Interviewer: An aspartate sits among valines and leucines on a helix of our target, beta-hydroxyacyl-ACP dehydratase from Gammaproteobacteria.

The target sequence is: MDFRVPADHPSLPGHFPGRPVVPGVVLLDRVLEAIEAEGAPVGALRLPQAKFLRPLLPEETARIELQTQERRWRFRIFRGDELIASGEVAAE

The starting binder, a nanobody, is: EVQLVESGGGLVQPGRSLTLSCAASGFLSIFNIVGWYRQAPGKQRELVAAIISGRALYADSVKGRFTISRDNAKNSIYLQMNSLRPEDTALYYCAAARPNSVTRYWGQGTQVTVSS

Modelled complex:
């Protein structure tokens, strides 16, 4: 799954000057969207691991790769060939 | 924009419970992502629990003991913390974000100390 997060408009309240980065929870939102596309889990989820290795900037294209095993999803997030985040989501 | 203010922290004994509250000064409902983070001395800030587009997501260290909830009508986010342990001692922050924005809003934090 490919995605990007747009830059905020510079004149909007809450604009972050300098080099804003995509928050980790926004990356996790995209991971959960990818998991739901394979079949929606029900109930609360666990996050046994999440590592955010490199920042993703606004407008950069990222790609999610999932490895699914029953009720666990290992995810990796790439920018080109560079790993920027990885982890695991689990249903109880 | 939104301002977030946490409350409900304190000193408690192991095994006890606390409820943290986070009051938002604007429409909380526009934020599909809300969460609680914590930072212990000498450690990095870590996600404790989040509601991401309607799904609760928990760190393994707190699953089964903590429950996140939100009440958009009251512009509030809550963290119910049960069976507290000394390792839960940290400064707890609430946060809010939108899925299509790089802006993340933070509170100032409320201290939770769990010790005998």
């Amino acid at each position: 799954m490919d995605f990007r997060v747009p830059a905020d408009h510079p004149s909007l309240p809450g604009h972050f000057p300098g080099r804003p980065v995509v928050p980790g929870v926004v990356l996790l939102d995209r991971v959960l969207e990818a998991i739901e596309a394979e079949g929606a889990p029900v109930g609360a989820l666990r996050l046994p691991q999440a590592k955010f290795l490199r920042p993703l900037l606004p407008e950069e294209t990222a790609r999610i790769e999932l490895q699914t095993q029953e009720r666990r999803w290992r995810f990796r997030i790439f920018r080109g060939d560079e790993l920027i985040a990885s982890g695991e989501v689990a249903a109880e | 924009e939104v301002q977030l203010v946490e409350s409900g922290g304190g000193l408690v004994q192991p095994g006890r419970s606390l409820t943290l509250s986070c009051a938002a000064s604007g429409f909380l409902s526009i934020f599909n992502i809300v969460g609680w983070y914590r930072q212990a001395p000498g450690k990095q800030r870590e996600l404790v629990a989040a509601i991401i587009s309607g799904r609760a997501l928990y760190a393994d260290s707190v699953k089964g003991r903590f429950t996140i909830s939100r009440d958009n009508a009251k512009n509030s986010i809550y963290l119910q913390m049960n069976s507290l342990r000394p390792e839960d001692t940290a400064l707890y922050y609430c946060a809010a974000a939108r899925p299509n924005s790089v802006t993340r809003y933070w509170g100032q934090g409320t201290q939770v100390t769990v010790s005998s």

How does it meet that aspartate?

Designer: Its CDR2 loop reaches target Asp29 and also pairs with the target strand from Leu45 to Leu47, while CDR3 lies against the loops around target Asp8. Numbering is sequential along each chain, with no antibody scheme. All structures and outcomes here are computed predictions, untested by experiment. Each round changes the best design so far, the template.

Interviewer: Binder Arg104, in CDR3, rests against target Pro23. What happens to affinity with Arg104 to Ile?

Designer: Predicted affinity rises, and this becomes the template. Isoleucine keeps that contact, and binder Asn32 gains a hydrogen bond to target Asp29, though binder Pro99 loses one to target Arg30. A nonpolar side chain probably suits the proline ring better.

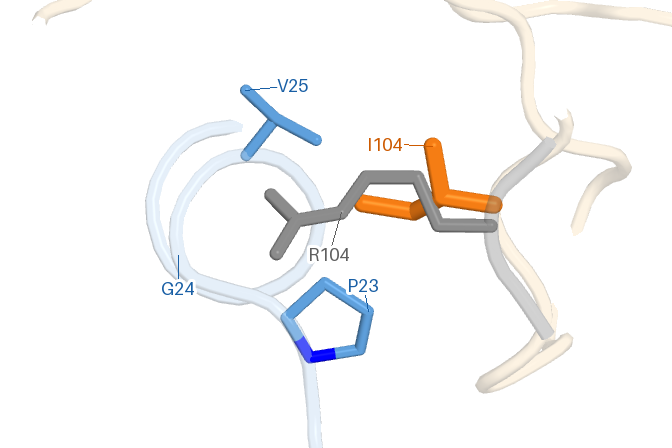
Arg104 to Ile beside target Pro23 and Val25, with the old side chain gray, the new one orange and target residues blue. The close-ups each come from a single predicted structure, whose polar contacts are dashed; the text counts only contacts that most of the models share.

Interviewer: In CDR1, Ile33 touches target Val25, Val26 and Asp29. In CDR3, Asn100 touches target Pro6 and hydrogen-bonds to Arg30. Is binding worse or better with Ile33 to Val plus Asn100 to Arg?

Designer: Worse, by prediction. Valine reaches only target Val25. Arginine forms a salt bridge with target Glu33 but approaches the positive Arg30. Lost packing, repulsion or both could be responsible.

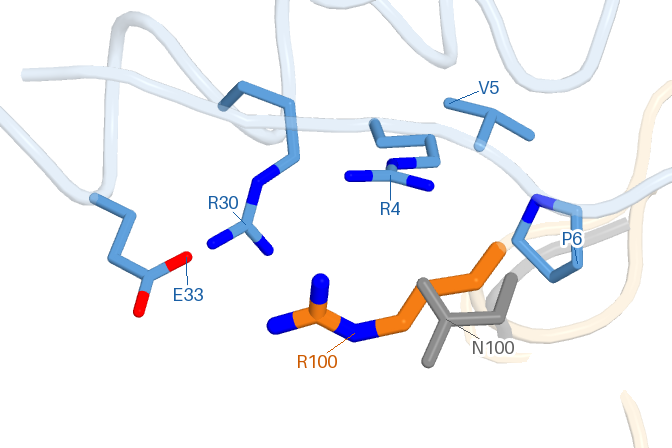
Asn100 to Arg, with target Pro6, Arg30 and Glu33.

Interviewer: Binder Arg55, in CDR2, forms a salt bridge with target Glu36 and a hydrogen bond to the Pro41 backbone. How would you describe the impact of Arg55 to Ser?

Designer: Negative, most likely, as modelled. Serine only grazes target Leu32, Val42 and Gly43. It seems to lack the reach and charge that Glu36 calls for.

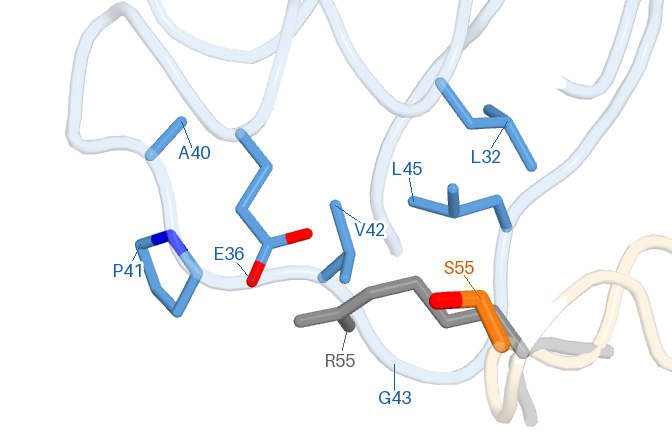
Arg55 to Ser, with target Leu32, Glu36 and Pro41.

Interviewer: Binder Leu57, also in CDR2, lies against target Leu45, Arg46 and Leu47. What is the impact of Leu57 to Phe on binding strength?

Designer: Computed binding strength decreases. The ring meets target Leu32 instead of the strand, and binder Tyr58 loses its backbone hydrogen bond with target Leu45. The extra bulk may disturb the strand pairing.

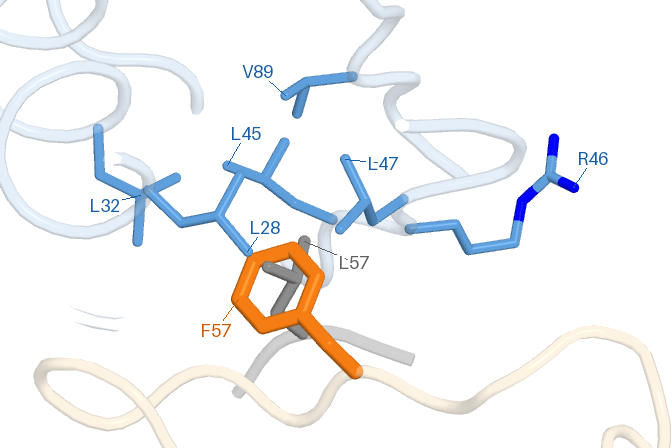
Leu57 to Phe, among target Leu32, Leu45 and Leu47.

Interviewer: CDR2's Ile52 contacts target Asp29 and Leu32. With Ile52 to Gln, plus Leu57 to Ile against the strand, is the variant a stronger binder?

Designer: No, it's predicted to be far weaker, and no reliable bound arrangement emerges. Added polarity or altered branching could spoil the fit, but I can't separate them.

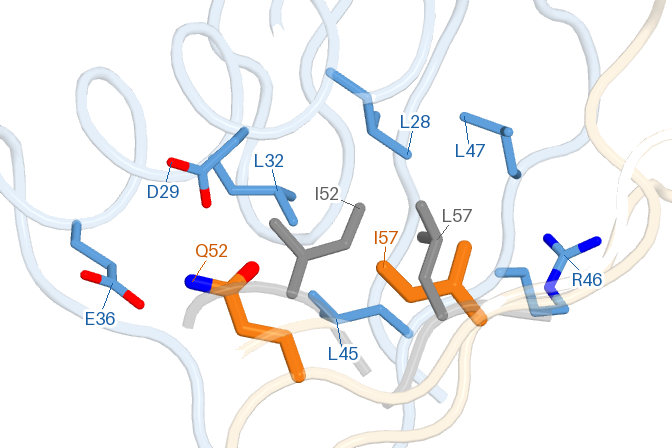
Ile52 to Gln and Leu57 to Ile, with target Asp29, Leu32 and Leu45.

Interviewer: Back to binder Ile33, on target Val25, Val26 and Asp29. What happens to affinity with Ile33 to Val alone?

Designer: Predicted affinity falls. Again only the Val25 contact survives, suggesting that isoleucine's extra carbon helps it span this part of the helix.

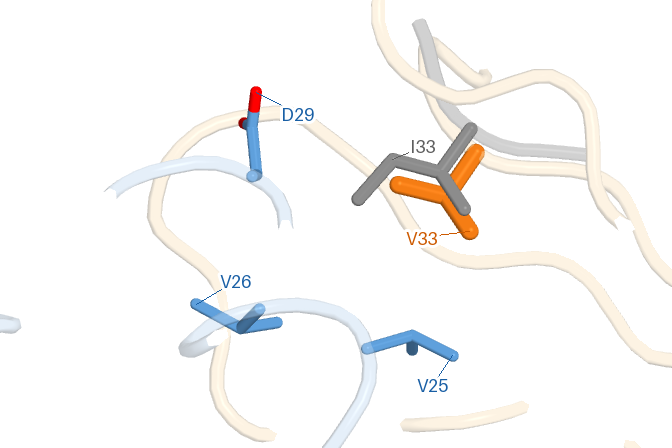
Ile33 to Val, facing target Val25, Val26 and Asp29.

Interviewer: CDR3's Val102 touches target Val22, Pro23 and Pro58. Is binding worse or better with Val102 to Thr?

Designer: Neither; it's about unchanged in the model, so valine stays. Threonine adds hydrogen bonds to target Asp8 and touches Val21, Val22 and Pro58. Those bonds may only repay the cost of stripping water from the polar groups.

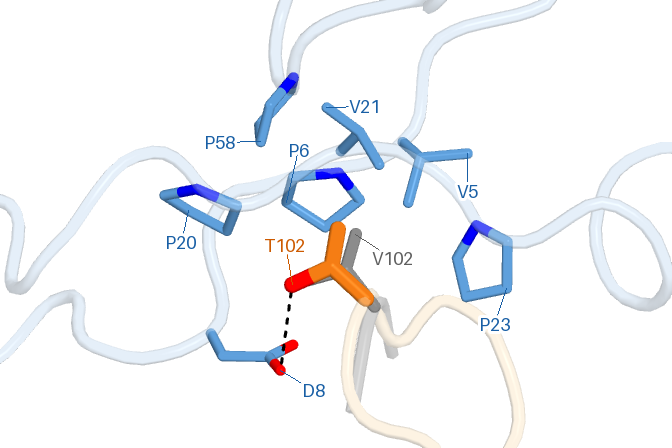
Val102 to Thr, near target Asp8, Val21 and Pro58.

Interviewer: CDR2's Ala56 pairs its backbone with target Leu45. How would you describe the impact of Ala56 to Leu?

Designer: Positive, the prediction suggests, and leucine joins the template. It keeps the pairing and reaches target Ala44, while binder Arg55 gains contact with target Leu32 and loses its bond to Pro41. Either the added packing or that shift might help.

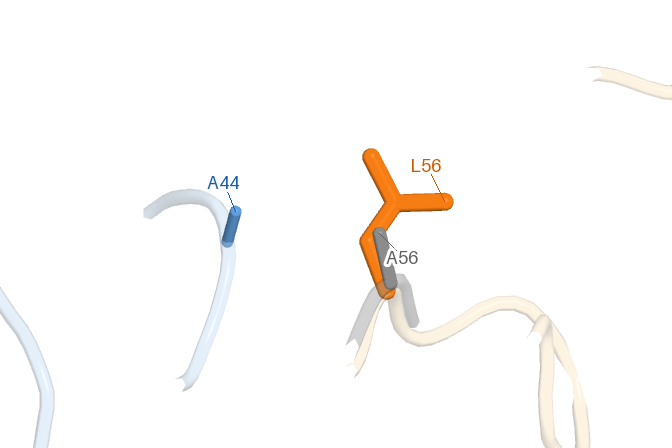
Ala56 to Leu, beside target Ala44.

Interviewer: Binder Leu57 spans the target strand, and CDR3's Thr103 hydrogen-bonds to target Asp8. What do Leu57 to Val and Thr103 to Asp together do to binding strength?

Designer: Modelled binding strength decreases. Valine touches only target Leu47, and aspartate replaces the bonds to Asp8 with a nearby like charge. Both plausibly hurt.

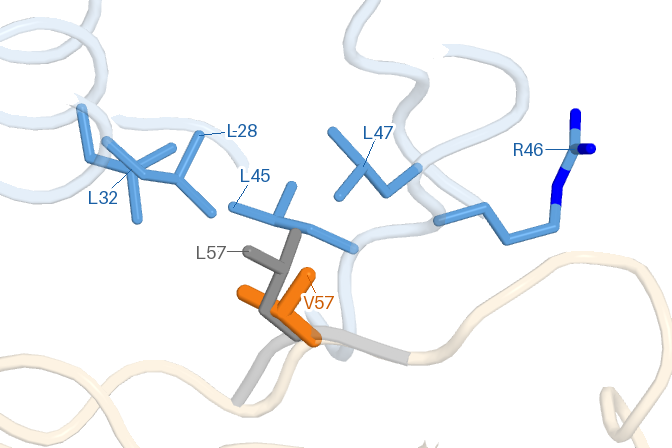
Leu57 to Val, with target Leu45, Arg46 and Leu47.

Interviewer: CDR3's Tyr105 hydrogen-bonds to the backbone of target Pro13. Is the Tyr105 to Asn variant a stronger binder?

Designer: No, it's expected to bind about as well, and tyrosine stays. Asparagine makes no lasting contact with the target, so that bond appears dispensable, though a new salt bridge from binder Lys63 to target Glu92 may compensate.

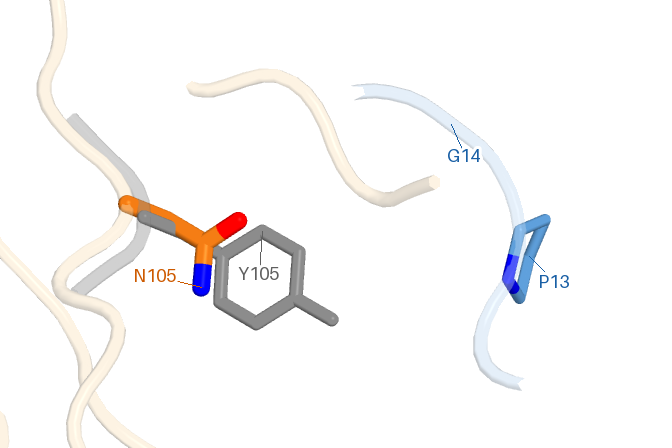
Tyr105 to Asn, near target Pro13 and Gly14.

Interviewer: CDR2's Tyr58 touches target Ala44 and pairs its backbone with target Leu45 and Leu47. What happens to affinity with Tyr58 to Ile?

Designer: Computed affinity falls. The pairing survives, but the side chain trades target Ala44 for Arg46, which binder Leu57 stops touching. The flat ring probably fits along this strand better than a branched chain.

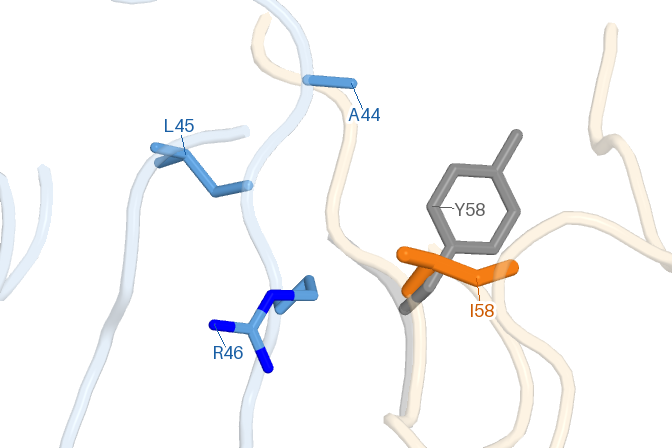
Tyr58 to Ile, along target Ala44, Leu45 and Arg46.

Interviewer: In this template, binder Ile52 contacts target Val25, Asp29 and Leu32. Is binding worse or better with Ile52 to Tyr?

Designer: Far worse, by prediction. The binder can't be placed with confidence, so there are no contacts to interpret. I suspect the large ring has no room against the helix.

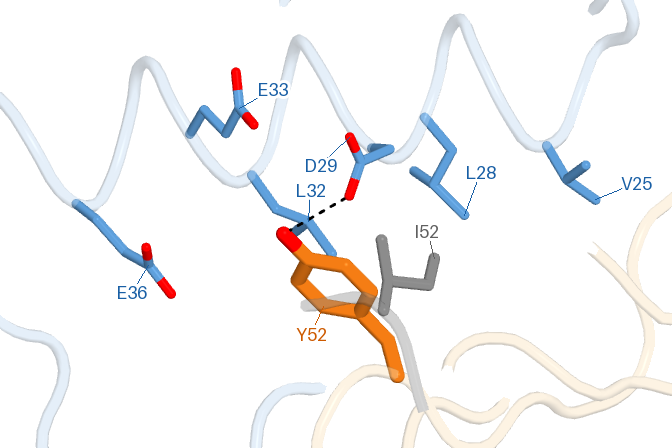
Ile52 to Tyr, with target Val25, Asp29 and Leu32.

Interviewer: CDR2's Ser53 hydrogen-bonds to target Asp29, and binder Leu56 meets target Ala44 and Leu45. How would you describe the impact of Ser53 to Ile with Leu56 to Asp?

Designer: Strongly negative, most likely, with no dependable complex predicted. Isoleucine has no hydroxyl to offer Asp29, and aspartate brings charge to a nonpolar contact. Either could be the cause.

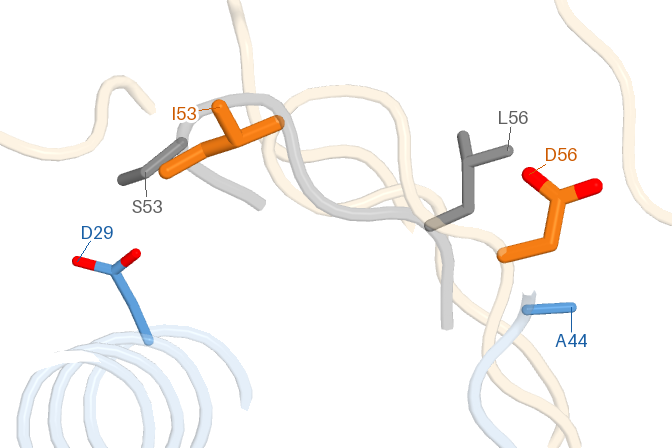
Ser53 to Ile and Leu56 to Asp, with target Asp29 and Ala44.

Interviewer: Neither Ile30 in CDR1 nor Pro99 in CDR3 now touches the target consistently. What is the impact of Ile30 to Arg plus Pro99 to Ser?

Designer: Predicted binding strength increases, and both enter the template. Serine hydrogen-bonds to target Asp29 and, through its backbone, to target Arg30, while binder Asn32 lets go of Asp29. Framework Tyr37 and Leu47 of the binder also meet target Val25. The new arginine finds no steady partner, which points toward serine, but neither change is tried alone.

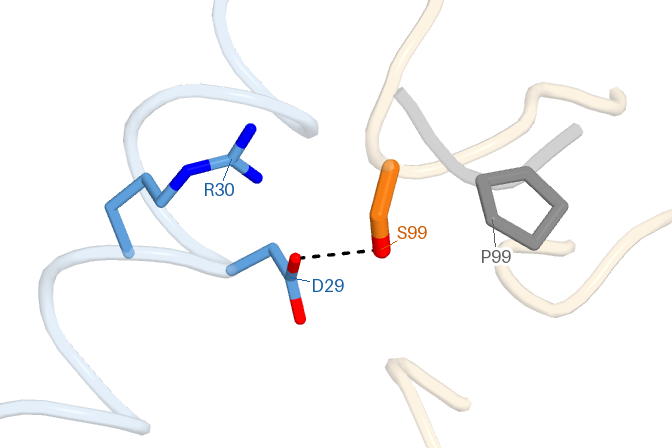
Pro99 to Ser, beside target Asp29 and Arg30.

Interviewer: Binder Val102 now sits among target Val5, Pro20, Val21, Val22 and Pro58. Is the Val102 to Pro variant a stronger binder?

Designer: No, it's modelled to bind about as well. Proline keeps target Pro58 and otherwise shifts to Ala7 and Asp8. These loops seem to accept different compact side chains.

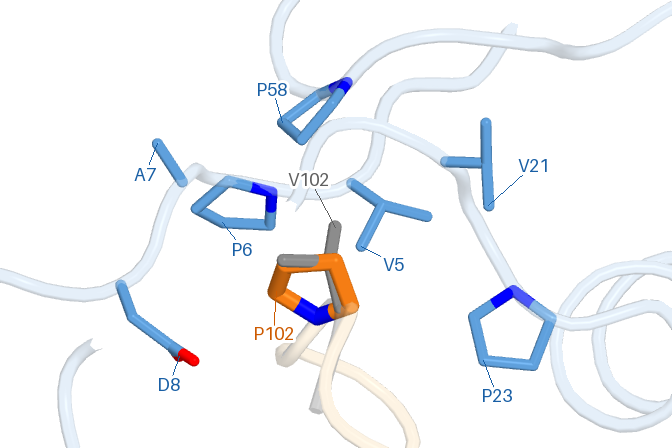
Val102 to Pro, near target Ala7, Asp8 and Pro58.

Interviewer: Binder Leu56 still touches target Ala44 and pairs with Leu45. What happens to affinity with Leu56 to Ser?

Designer: Predicted affinity holds steady. Serine loses Ala44 but keeps the backbone bond. So that packing seems inessential here, and the contacts don't fully explain leucine's earlier gain.

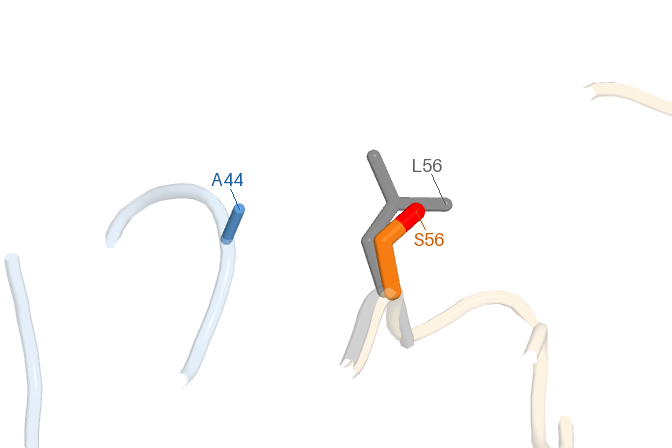
Leu56 to Ser, beside target Ala44.

Interviewer: Binder Val102 remains among those target valines and prolines. Is binding worse or better with Val102 to Thr on this template?

Designer: Neither, according to the prediction. Threonine again bonds to target Asp8, and it gives up Val5 and Pro20, apparently an even trade.

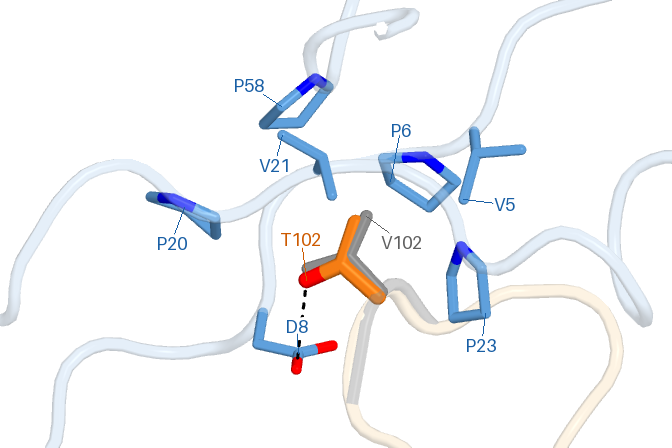
Val102 to Thr, with target Val5, Asp8 and Pro20.

Interviewer: Binder Arg55 touches target Leu32 and bridges to Glu36, while binder Leu56 covers target Ala44. How would you describe the impact of Arg55 to Lys with Leu56 to Phe?

Designer: Negligible, most likely, as computed, so the template stands. Lysine preserves the salt bridge and the Leu32 contact, and phenylalanine still covers Ala44. This fits the idea that position 55 needs length and positive charge.

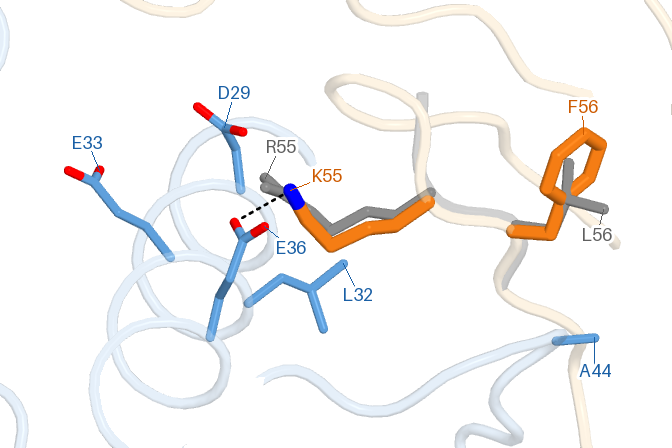
Arg55 to Lys and Leu56 to Phe, with target Leu32, Glu36 and Ala44.

Interviewer: Binder Leu57 lies across the target strand, and binder Ser99 bonds to target Asp29 and Arg30. Do Leu57 to Ala and Ser99 to Thr together make a stronger binder?

Designer: No, a far weaker one is predicted. Threonine keeps serine's bonds and adds another to target Arg30, whereas alanine reaches only target Leu47. Lost strand packing is the likelier cause, though it isn't isolated.

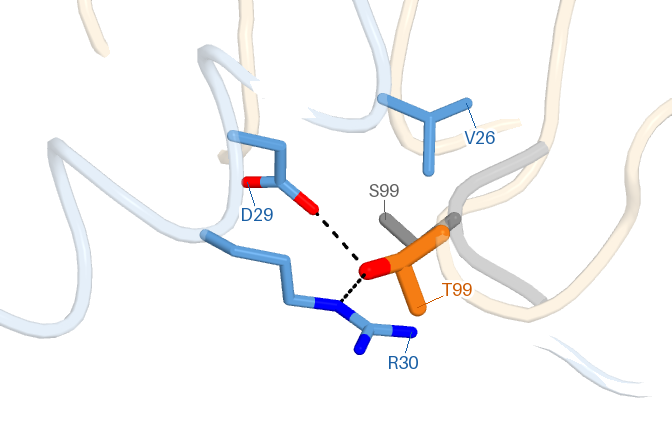
Ser99 to Thr, with target Val26, Asp29 and Arg30.

Interviewer: Which design comes out best overall?

Designer: The one carrying Ile30 to Arg, Ala56 to Leu, Pro99 to Ser and Arg104 to Ile. It is predicted to bind far better than the start, with a confidently modelled interface.

Its sequence is: EVQLVESGGGLVQPGRSLTLSCAASGFLSRFNIVGWYRQAPGKQRELVAAIISGRLLYADSVKGRFTISRDNAKNSIYLQMNSLRPEDTALYYCAAARSNSVTIYWGQGTQVTVSS

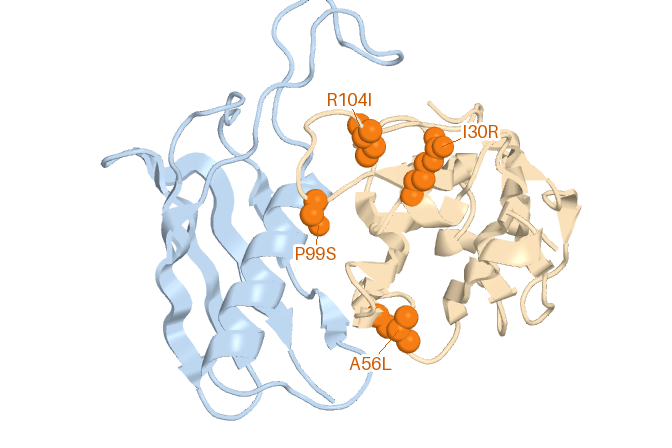
The whole final complex, with the target pale blue, the binder pale orange and side chains that differ from the start as orange spheres.

Interviewer: So what does this target want from a binder?

Designer: The predictions favor closely fitted aliphatic side chains: binder Ile33 and Ile52 against the helix, and Leu57 against the strand, with Tyr58 alongside and the backbone pairing intact. Around these, they favor a long positive residue at binder position 55 for target Glu36, and isoleucine over arginine at 104. Small hydroxyl side chains seem to suit the target's aspartates, at binder positions 53 and 99 for Asp29 and 103 for Asp8, though that evidence comes from paired changes.

Binder positions 56, 102 and 105 look more forgiving. The predictions argue against trimming 33, 55 or 57, putting aromatic rings at 52 or 57, and placing like charges beside target Asp8 or Arg30.